# Designing a nanobody against a HicB-like antitoxin

How does a binder grip a surface that is both greasy and acidic? On this HicB-like antitoxin domain-containing protein from Oscillospiraceae, helical nonpolar side chains lie among carboxylates, beside a strand offering backbone hydrogen bonds. A nanobody must cover the former without stranding the polar groups. All structures and binding effects here come from prediction, not measurement.

Target: MKLVYPVIFTEDPAGGYMAYVPDLEINTQGEDLAEAIAMARDAMGLVGIDMEDDGKPFPAPSQHVDCPTGGIVSLVDVDLVAYRSS

Starting nanobody: QVQLQESGGGLEQAGDSLRLSCAASGLTGRYYVTGWFRQAPGKEREFVAYITSHGGTTYYTNSVKGRFTISRDNAKNTVYLQMNSLKPEDTAVYYCARSSPRNFAVDEEEYDYWGQGTQVTVSS

This is the structural model for those sequences.
């Protein structure tokens, strides 16, 4: 099972990035953008296998998300089969 | 109902090492985040580190990177914080906490369950 969702990245005034996955309601962070992307992918994997184990359906990825001024939206993917093996 | 109990706190000298334990009971799910927070006298409680229950992904606050290591033993339902190269600034009550998988934030408001805390004191 491969997941793809839009993720909203916003710079924290105190430094680093916050990451929000609206379709899964995931909040995470990184010291820089690269770490925030990696942490978002990891969180999507963990939430994804939790949902699979509970038999919950995955929401369709949003086609449009409201991005705060100065924010970045990017699609992030995760392979749940690979994530379980990690 | 998750219950968390910290142990291993004590009095240490600067440069020493100490390992804290967070034992969990009453678990109902297998996927969660366990974090350590600390509160120094007169300060707000601050994030130290967390670890995910699957994959073992860790995240640390900058002031402890390279000195502290968070780890887990799922068979014992226990999370550890190995604190090396202790400094007087590490003096605090250390709390472990647990959050659902949907909240990997470093904000204490995202954590649903908390232990009672263990005192760590580091003298110069």
């Amino acid at each position: 099972m491969k997941l793809v969702y839009p993720v909203i990245f916003t710079e924290d005034p105190a430094g680093g990035y916050m990451a929000y996955v609206p379709d899964l309601e995931i909040n995470t962070q990184g010291e820089d953008l690269a770490e925030a992307i990696a942490m978002a992918r990891d969180a999507m994997g963990l939430v994804g296998i939790d949902m699979e184990d509970d038999g919950k359906p995955f929401p369709a990825p949003s086609q449009h998300v409201d991005c705060p001024t100065g924010g970045i939206v990017s699609l992030v993917d995760v392979d749940l089969v690979a994530y379980r093996s990690s | 109902q998750v219950q968390l109990q910290e142990s291993g706190g004590g009095l240490e000298q600067a440069g020493d090492s100490l390992r804290l334990s967070c034992a969990a009971s009453g678990l109902t799910g297998r996927y969660y985040v366990t974090g350590w927070f600390r509160q120094a006298p007169g300060k707000e409680r601050e994030f130290v580190a967390y670890i995910t229950s699957h994959g073992g992904t860790t995240y640390y606050t900058n002031s402890v990177k390279g000195r502290f290591t968070i780890s887990r033993d799922n068979a014992k339902n226990t999370v550890y914080l190995q604190m090396n190269s202790l400094k007087p600034e590490d003096t605090a009550v250390y709390y472990c906490a647990r959050s659902s998988p949907r909240n990997f934030a470093v904000d204490e408001e995202e954590y649903d369950y908390w232990g009672q805390g263990t005192q760590v004191t580091v003298s110069s």

Numbering is sequential along each chain, without an antibody scheme. Each design mutates the nanobody that ranks best so far, called the reference.

1. What comes of P101D+R102N, in CDR3? The design ranks about the same, so the reference stands. Asp101 gives up proline's contact with the target's Leu46. Asn102 keeps arginine's hydrogen bond to the target's Leu24 backbone and its contact with Val47, but loses backbone pairing with Asn27. These positions appear to have some latitude.

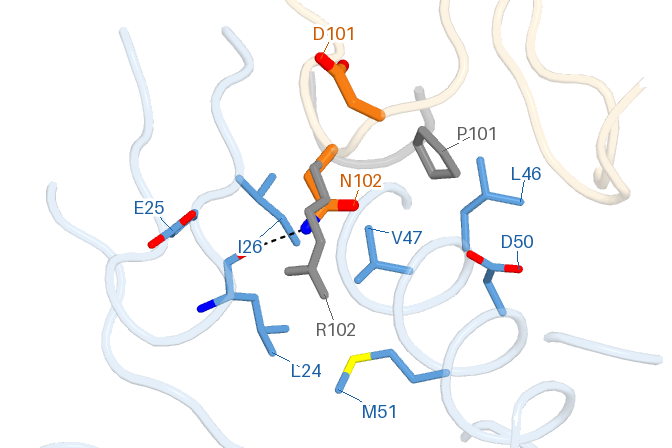
P101D+R102N near target Leu24, Leu46 and Val47, with old side chains gray, new ones orange and target residues blue. The close-ups each come from a single predicted structure, whose polar contacts are dashed; the description keeps to bonds found in a majority of the models.

2. How does H54M+R102Y fare? It ranks worse, and no reliable complex emerges. In the reference, CDR2's His54 rests against the target's Ile49 and hydrogen-bonds to the backbone of Tyr83 and Arg84. Methionine cannot replace those bonds, though the tyrosine in CDR3 may also be responsible.

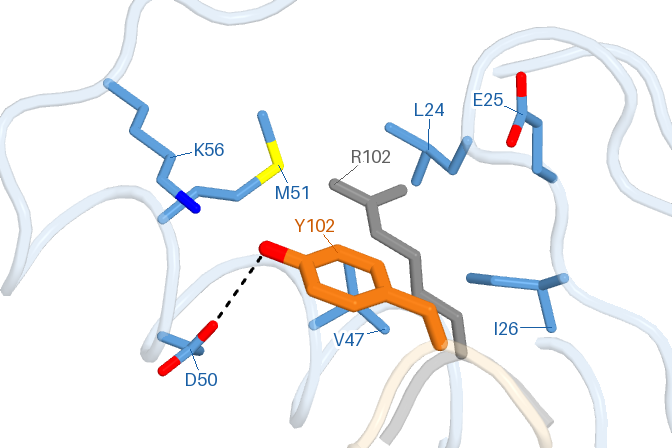
R102Y near target Leu24, Glu25 and Val47.

3. What about G55D alone, in CDR2? This ranks far worse, leaving the binding pose uncertain. Gly55 only grazes the target's Ser86, but Asp42 lies nearby, so an added carboxylate plausibly meets repulsion.

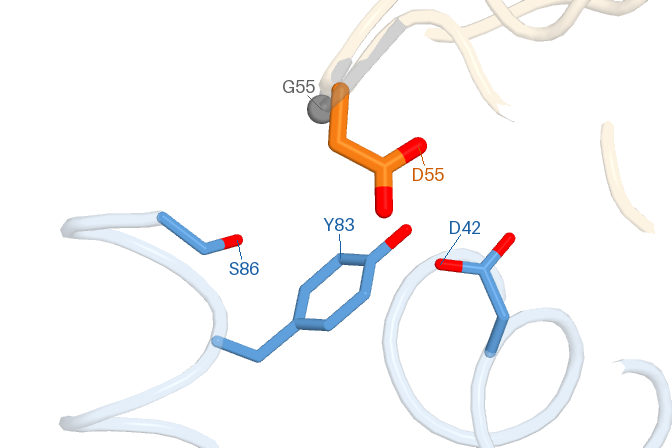
G55D near target Asp42, Tyr83 and Ser86.

4. And Y50G, at the start of CDR2? The design ranks far better and becomes the reference. Tyr50 hydrogen-bonds to the target's Gln29 and touches Met39; glycine does neither. The binder's Phe104 now reaches Met39, while its His54 gains a backbone hydrogen bond to the target's Tyr83. Removing the ring probably lets neighboring loops settle, so even a residue making contacts can be in the way.

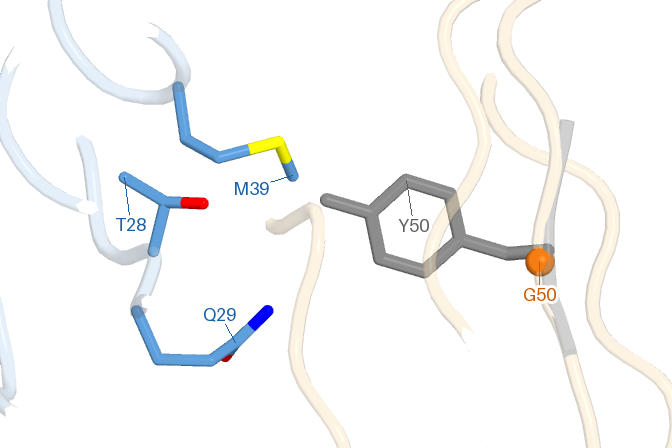
Y50G near target Thr28, Gln29 and Met39.

5. Where does Y31R+G55Q+P101L+F104I land? It ranks far worse, without a dependable pose. All three loops change, losing the CDR1 tyrosine that lies across the target's Leu46 and Ile49, the proline against Leu46 and Val47, and the phenylalanine on Met39. No single mutation can be blamed.

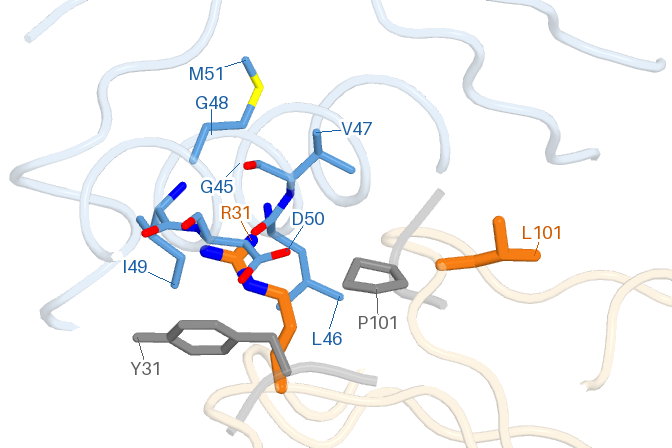
Y31R+P101L overlaid on the reference pose, near target Leu46, Val47 and Ile49.

6. What does Y31R+F104Y do? The pair ranks far worse. Arg31 replaces tyrosine's hydrogen bond to the target's Asp53 with a salt bridge, but approaches the like-charged Arg84. Tyr104 adds hydrogen bonds to the target's Asp42 and Ala43. Repulsion, or the cost of burying a hydroxyl, may outweigh these gains; the pair cannot tell us which.

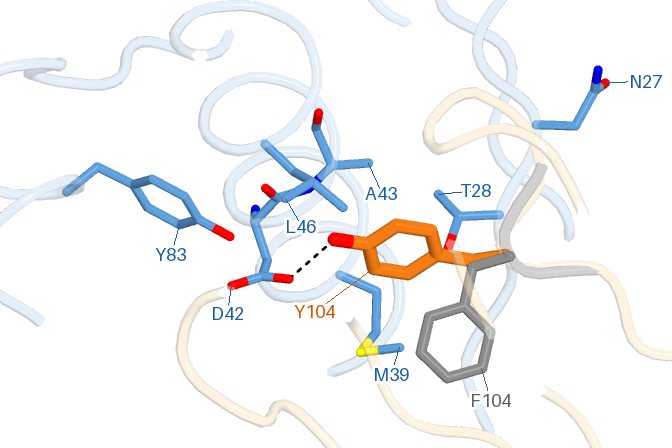
F104Y near target Met39, Asp42 and Ala43.

7. How is T57H received in CDR2? It ranks far worse. Histidine keeps threonine's hydrogen bond to the target's Asp42 and reaches Tyr83 and Ser86, but leaves Met39. Elsewhere, the binder's His54, Asn103 and Phe104 lose hydrogen bonds, suggesting that the larger ring shifts the whole fit.

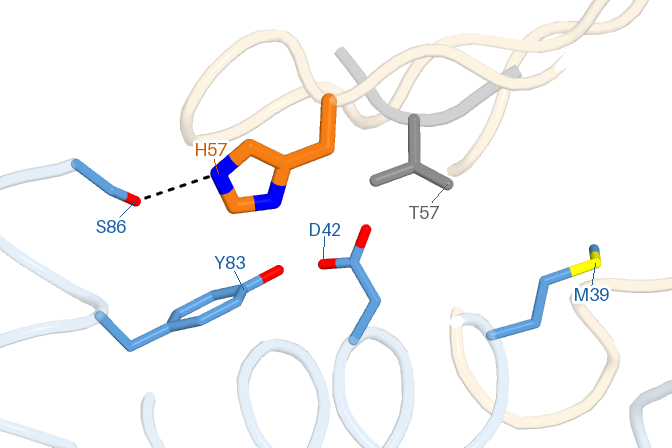
T57H near target Asp42, Tyr83 and Ser86.

8. What follows from Y59Q, also in CDR2? The design ranks worse. Tyrosine spans the target's Gln29, Glu35 and Met39; glutamine adds hydrogen bonds to Gln29 but no longer reaches Glu35. A broad ring seems more useful here than extra polar bonds, which must compete with water.

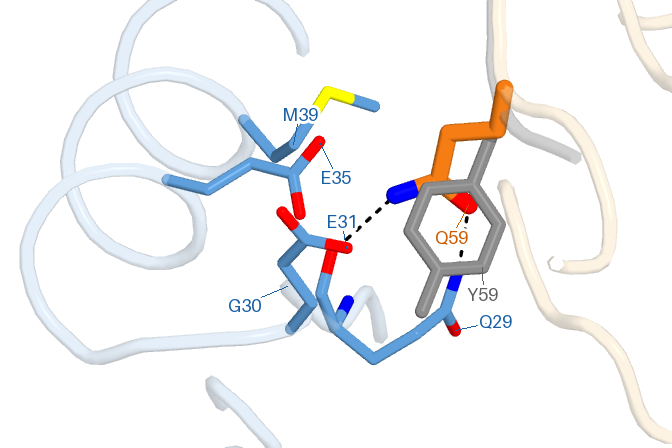
Y59Q near target Gln29, Glu35 and Met39.

9. What happens with R30N+T52N+Y59R+R102T? Together they rank far worse. Asn30 forfeits CDR1's salt bridges to the target's Asp53 and Asp54. Arg59 leaves the target's Glu35 and Met39, and Thr102 leaves Leu24, Glu25 and Val47. Asn52, in CDR2, gains a hydrogen bond to the target's Asp42, apparently too little to offset the scattered losses.

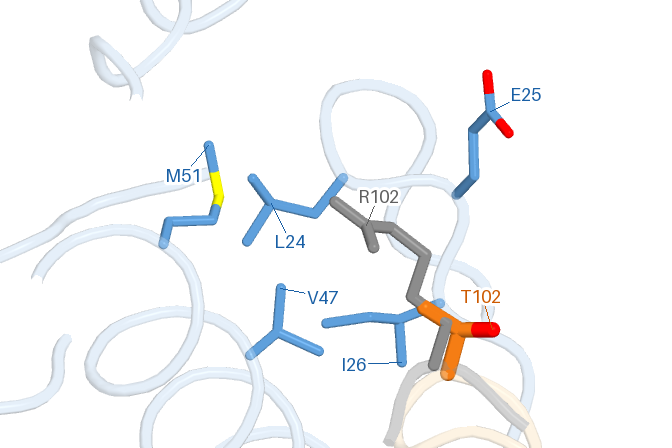
R102T near target Leu24, Glu25 and Val47.

10. How does R30K+G55R compare? It ranks better, and both mutations enter the reference. Lys30 lets go of the target's Asp53 and Asp54. Arg55, where glycine offered almost nothing, forms a salt bridge with the target's Asp42, leans on Tyr83 and hydrogen-bonds to Ser86. Arginine is the likelier contributor, consistent with aspartate's result here, although neither mutation is tested alone.

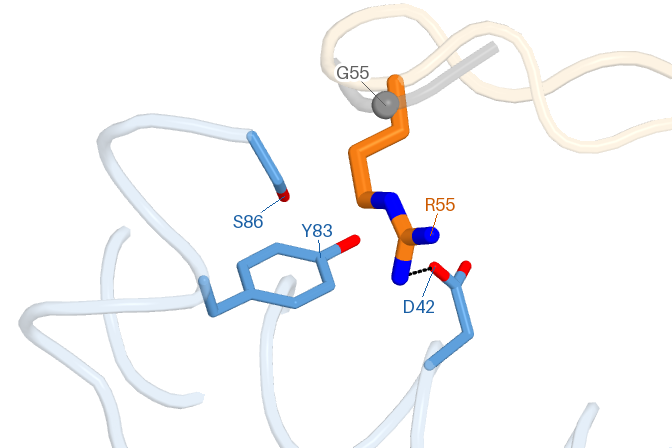
G55R near target Asp42, Tyr83 and Ser86.

11. What is the effect of T57E? It ranks far worse. Threonine's hydrogen bond to the target's Asp42 gives way to two carboxylates side by side, and the binder's Asn103 loses its bond to the target's Asn27. Repulsion is the natural inference; with the histidine result, it suggests this position suits a small, neutral donor.

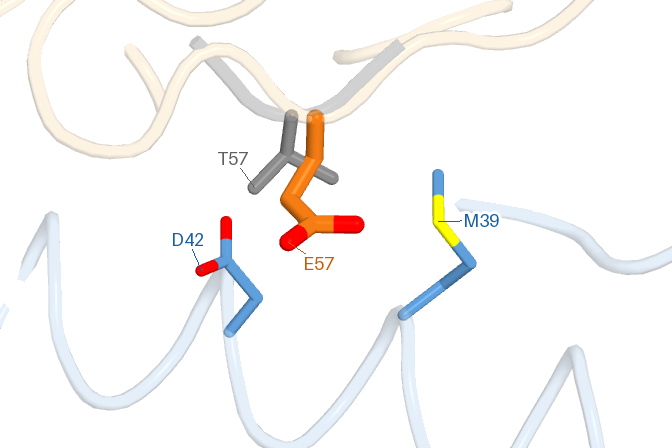
T57E near target Met39 and Asp42.

12. What of Y31F+H54Y+R55Y+Y59A, across CDR1 and CDR2? This design ranks far worse and cannot be placed convincingly on the target. It removes the hydroxyl that bonds to the target's Asp53, the histidine at Tyr83 and Arg84, the charge facing Asp42, and the ring over Met39. Their separate costs remain unknown.

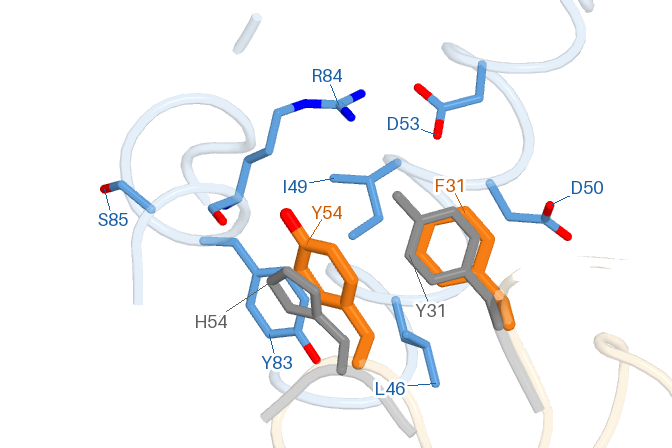
Y31F+H54Y overlaid on the reference pose, near target Ile49, Asp53 and Arg84.

13. How does R55F+F104D turn out? It ranks far worse, with its placement unresolved. Phe55 cannot form a salt bridge with the target's Asp42, while Asp104 puts a charge where a ring meets the nonpolar Met39. Either could be costly.

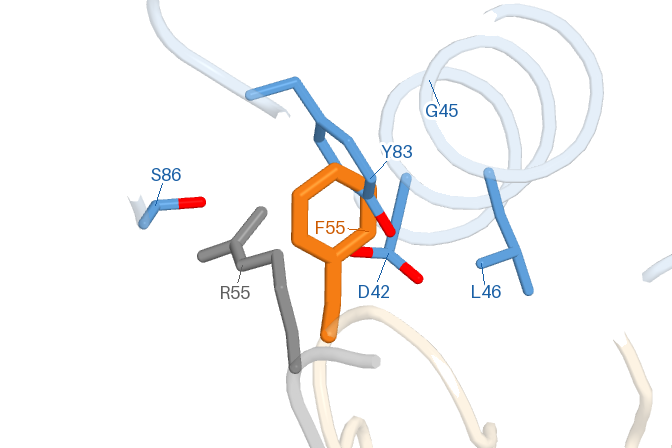
R55F overlaid on the reference pose, near target Asp42, Tyr83 and Ser86.

14. What about R102K+F104S, within CDR3? The pair ranks worse. Lys102 gains a salt bridge to the target's Glu25 but loses Leu24, Ile26 and Val47. Ser104 hydrogen-bonds to the target's Thr28 yet leaves Met39, and the binder's Tyr59 loses much of its footing. Backbone pairing with the target's Asn27 survives, so lost side-chain packing is the likelier cause.

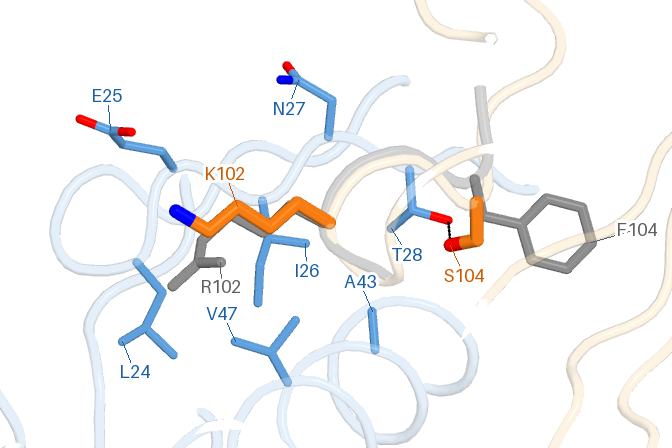
R102K+F104S near target Glu25, Asn27 and Thr28.

15. Where does K30R+R55T+Y59D+R102K stand? It ranks far worse, yielding no trustworthy structure of the complex. Position 30 regains its original arginine, but Thr55 lacks the charge to pair with the target's Asp42, and Asp59 brings an acid toward Glu35. Both are plausible liabilities, though neither is isolated.

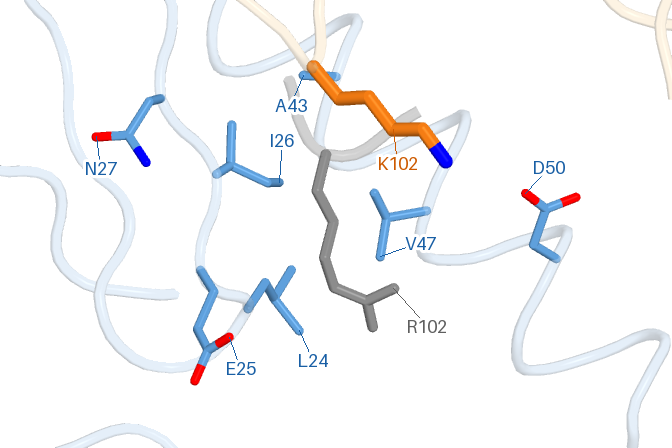
R102K near target Leu24, Glu25 and Val47.

16. What does Y31P do in CDR1? It ranks far worse. Proline still touches the target's Leu46 and Asp50 but loses Ile49 and the hydrogen bond to Asp53. New salt bridges from the binder's Lys30 to the target's Asp50 and Asp54 do not compensate. Tyrosine's reach and hydroxyl probably matter, and proline may also distort the loop.

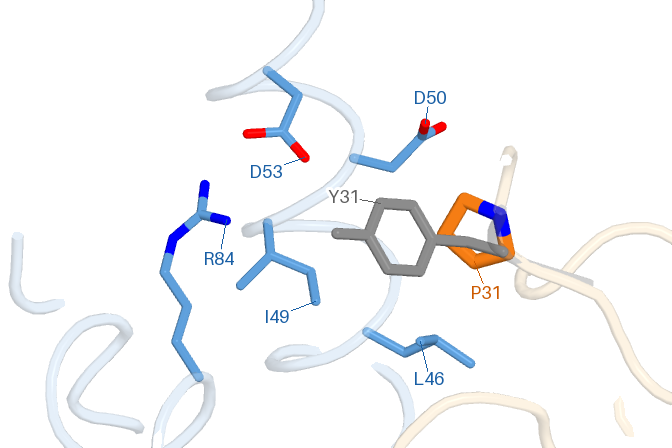
Y31P near target Leu46, Ile49 and Asp53.

17. How does R102Q+F104W+V106T+E110F perform in CDR3? It ranks better and becomes the reference. Trp104 keeps the backbone pairing and the contact with the target's Met39, adding Ala43 and a hydrogen bond to Asp42. Gln102 releases the target's Leu24 but holds Asn27 and Val47. Thr106 makes a backbone hydrogen bond to the target's Gln29, and Phe110 rests on Asn27, where glutamate had no lasting contact. The gain belongs to the set.

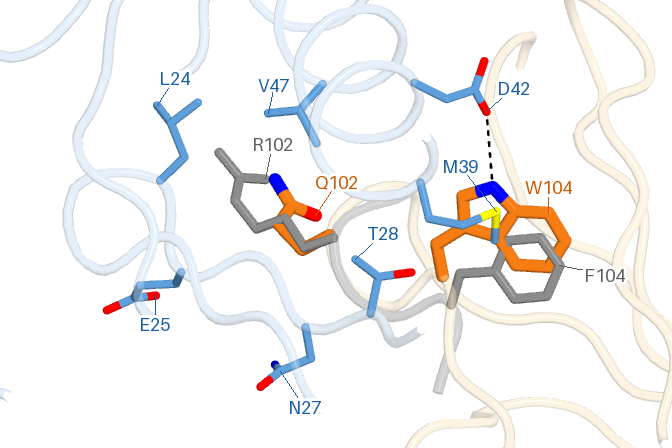
F104W+R102Q near target Asn27, Met39 and Asp42.

The best design overall carries R30K+Y50G+G55R+R102Q+F104W+V106T+E110F. It ranks far better than the start, with a confidently predicted interface.

Final nanobody: QVQLQESGGGLEQAGDSLRLSCAASGLTGKYYVTGWFRQAPGKEREFVAGITSHRGTTYYTNSVKGRFTISRDNAKNTVYLQMNSLKPEDTAVYYCARSSPQNWATDEEFYDYWGQGTQVTVSS

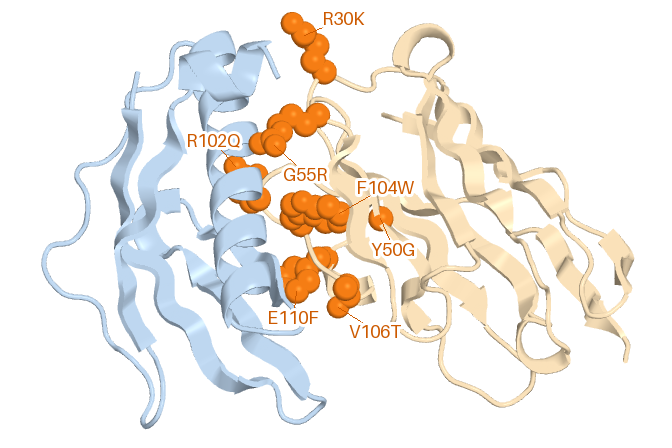
The final complex, with the target pale blue, the binder pale orange and side chains that differ from the start as orange spheres.

What, then, does this target want? Along its helical face, the predictions favor the binder's Tyr31 across Leu46 and Ile49, with a hydroxyl for Asp53, and the binder's His54 bonding to the backbone of Tyr83 and Arg84. The target's Asp42 is best met by a positive side chain at binder position 55 and a small, neutral donor at 57.

Along the target's strand, from Asn27 to Gln29, they favor CDR3 backbone pairing, with some freedom of side chain at 102. The target's Met39 suits aromatic rings at binder positions 59 and 104, with glycine at 50 apparently leaving room. The predictions disfavor acids near Asp42, extra bulk at 57, and trading broad ring contacts for added hydrogen bonds or salt bridges.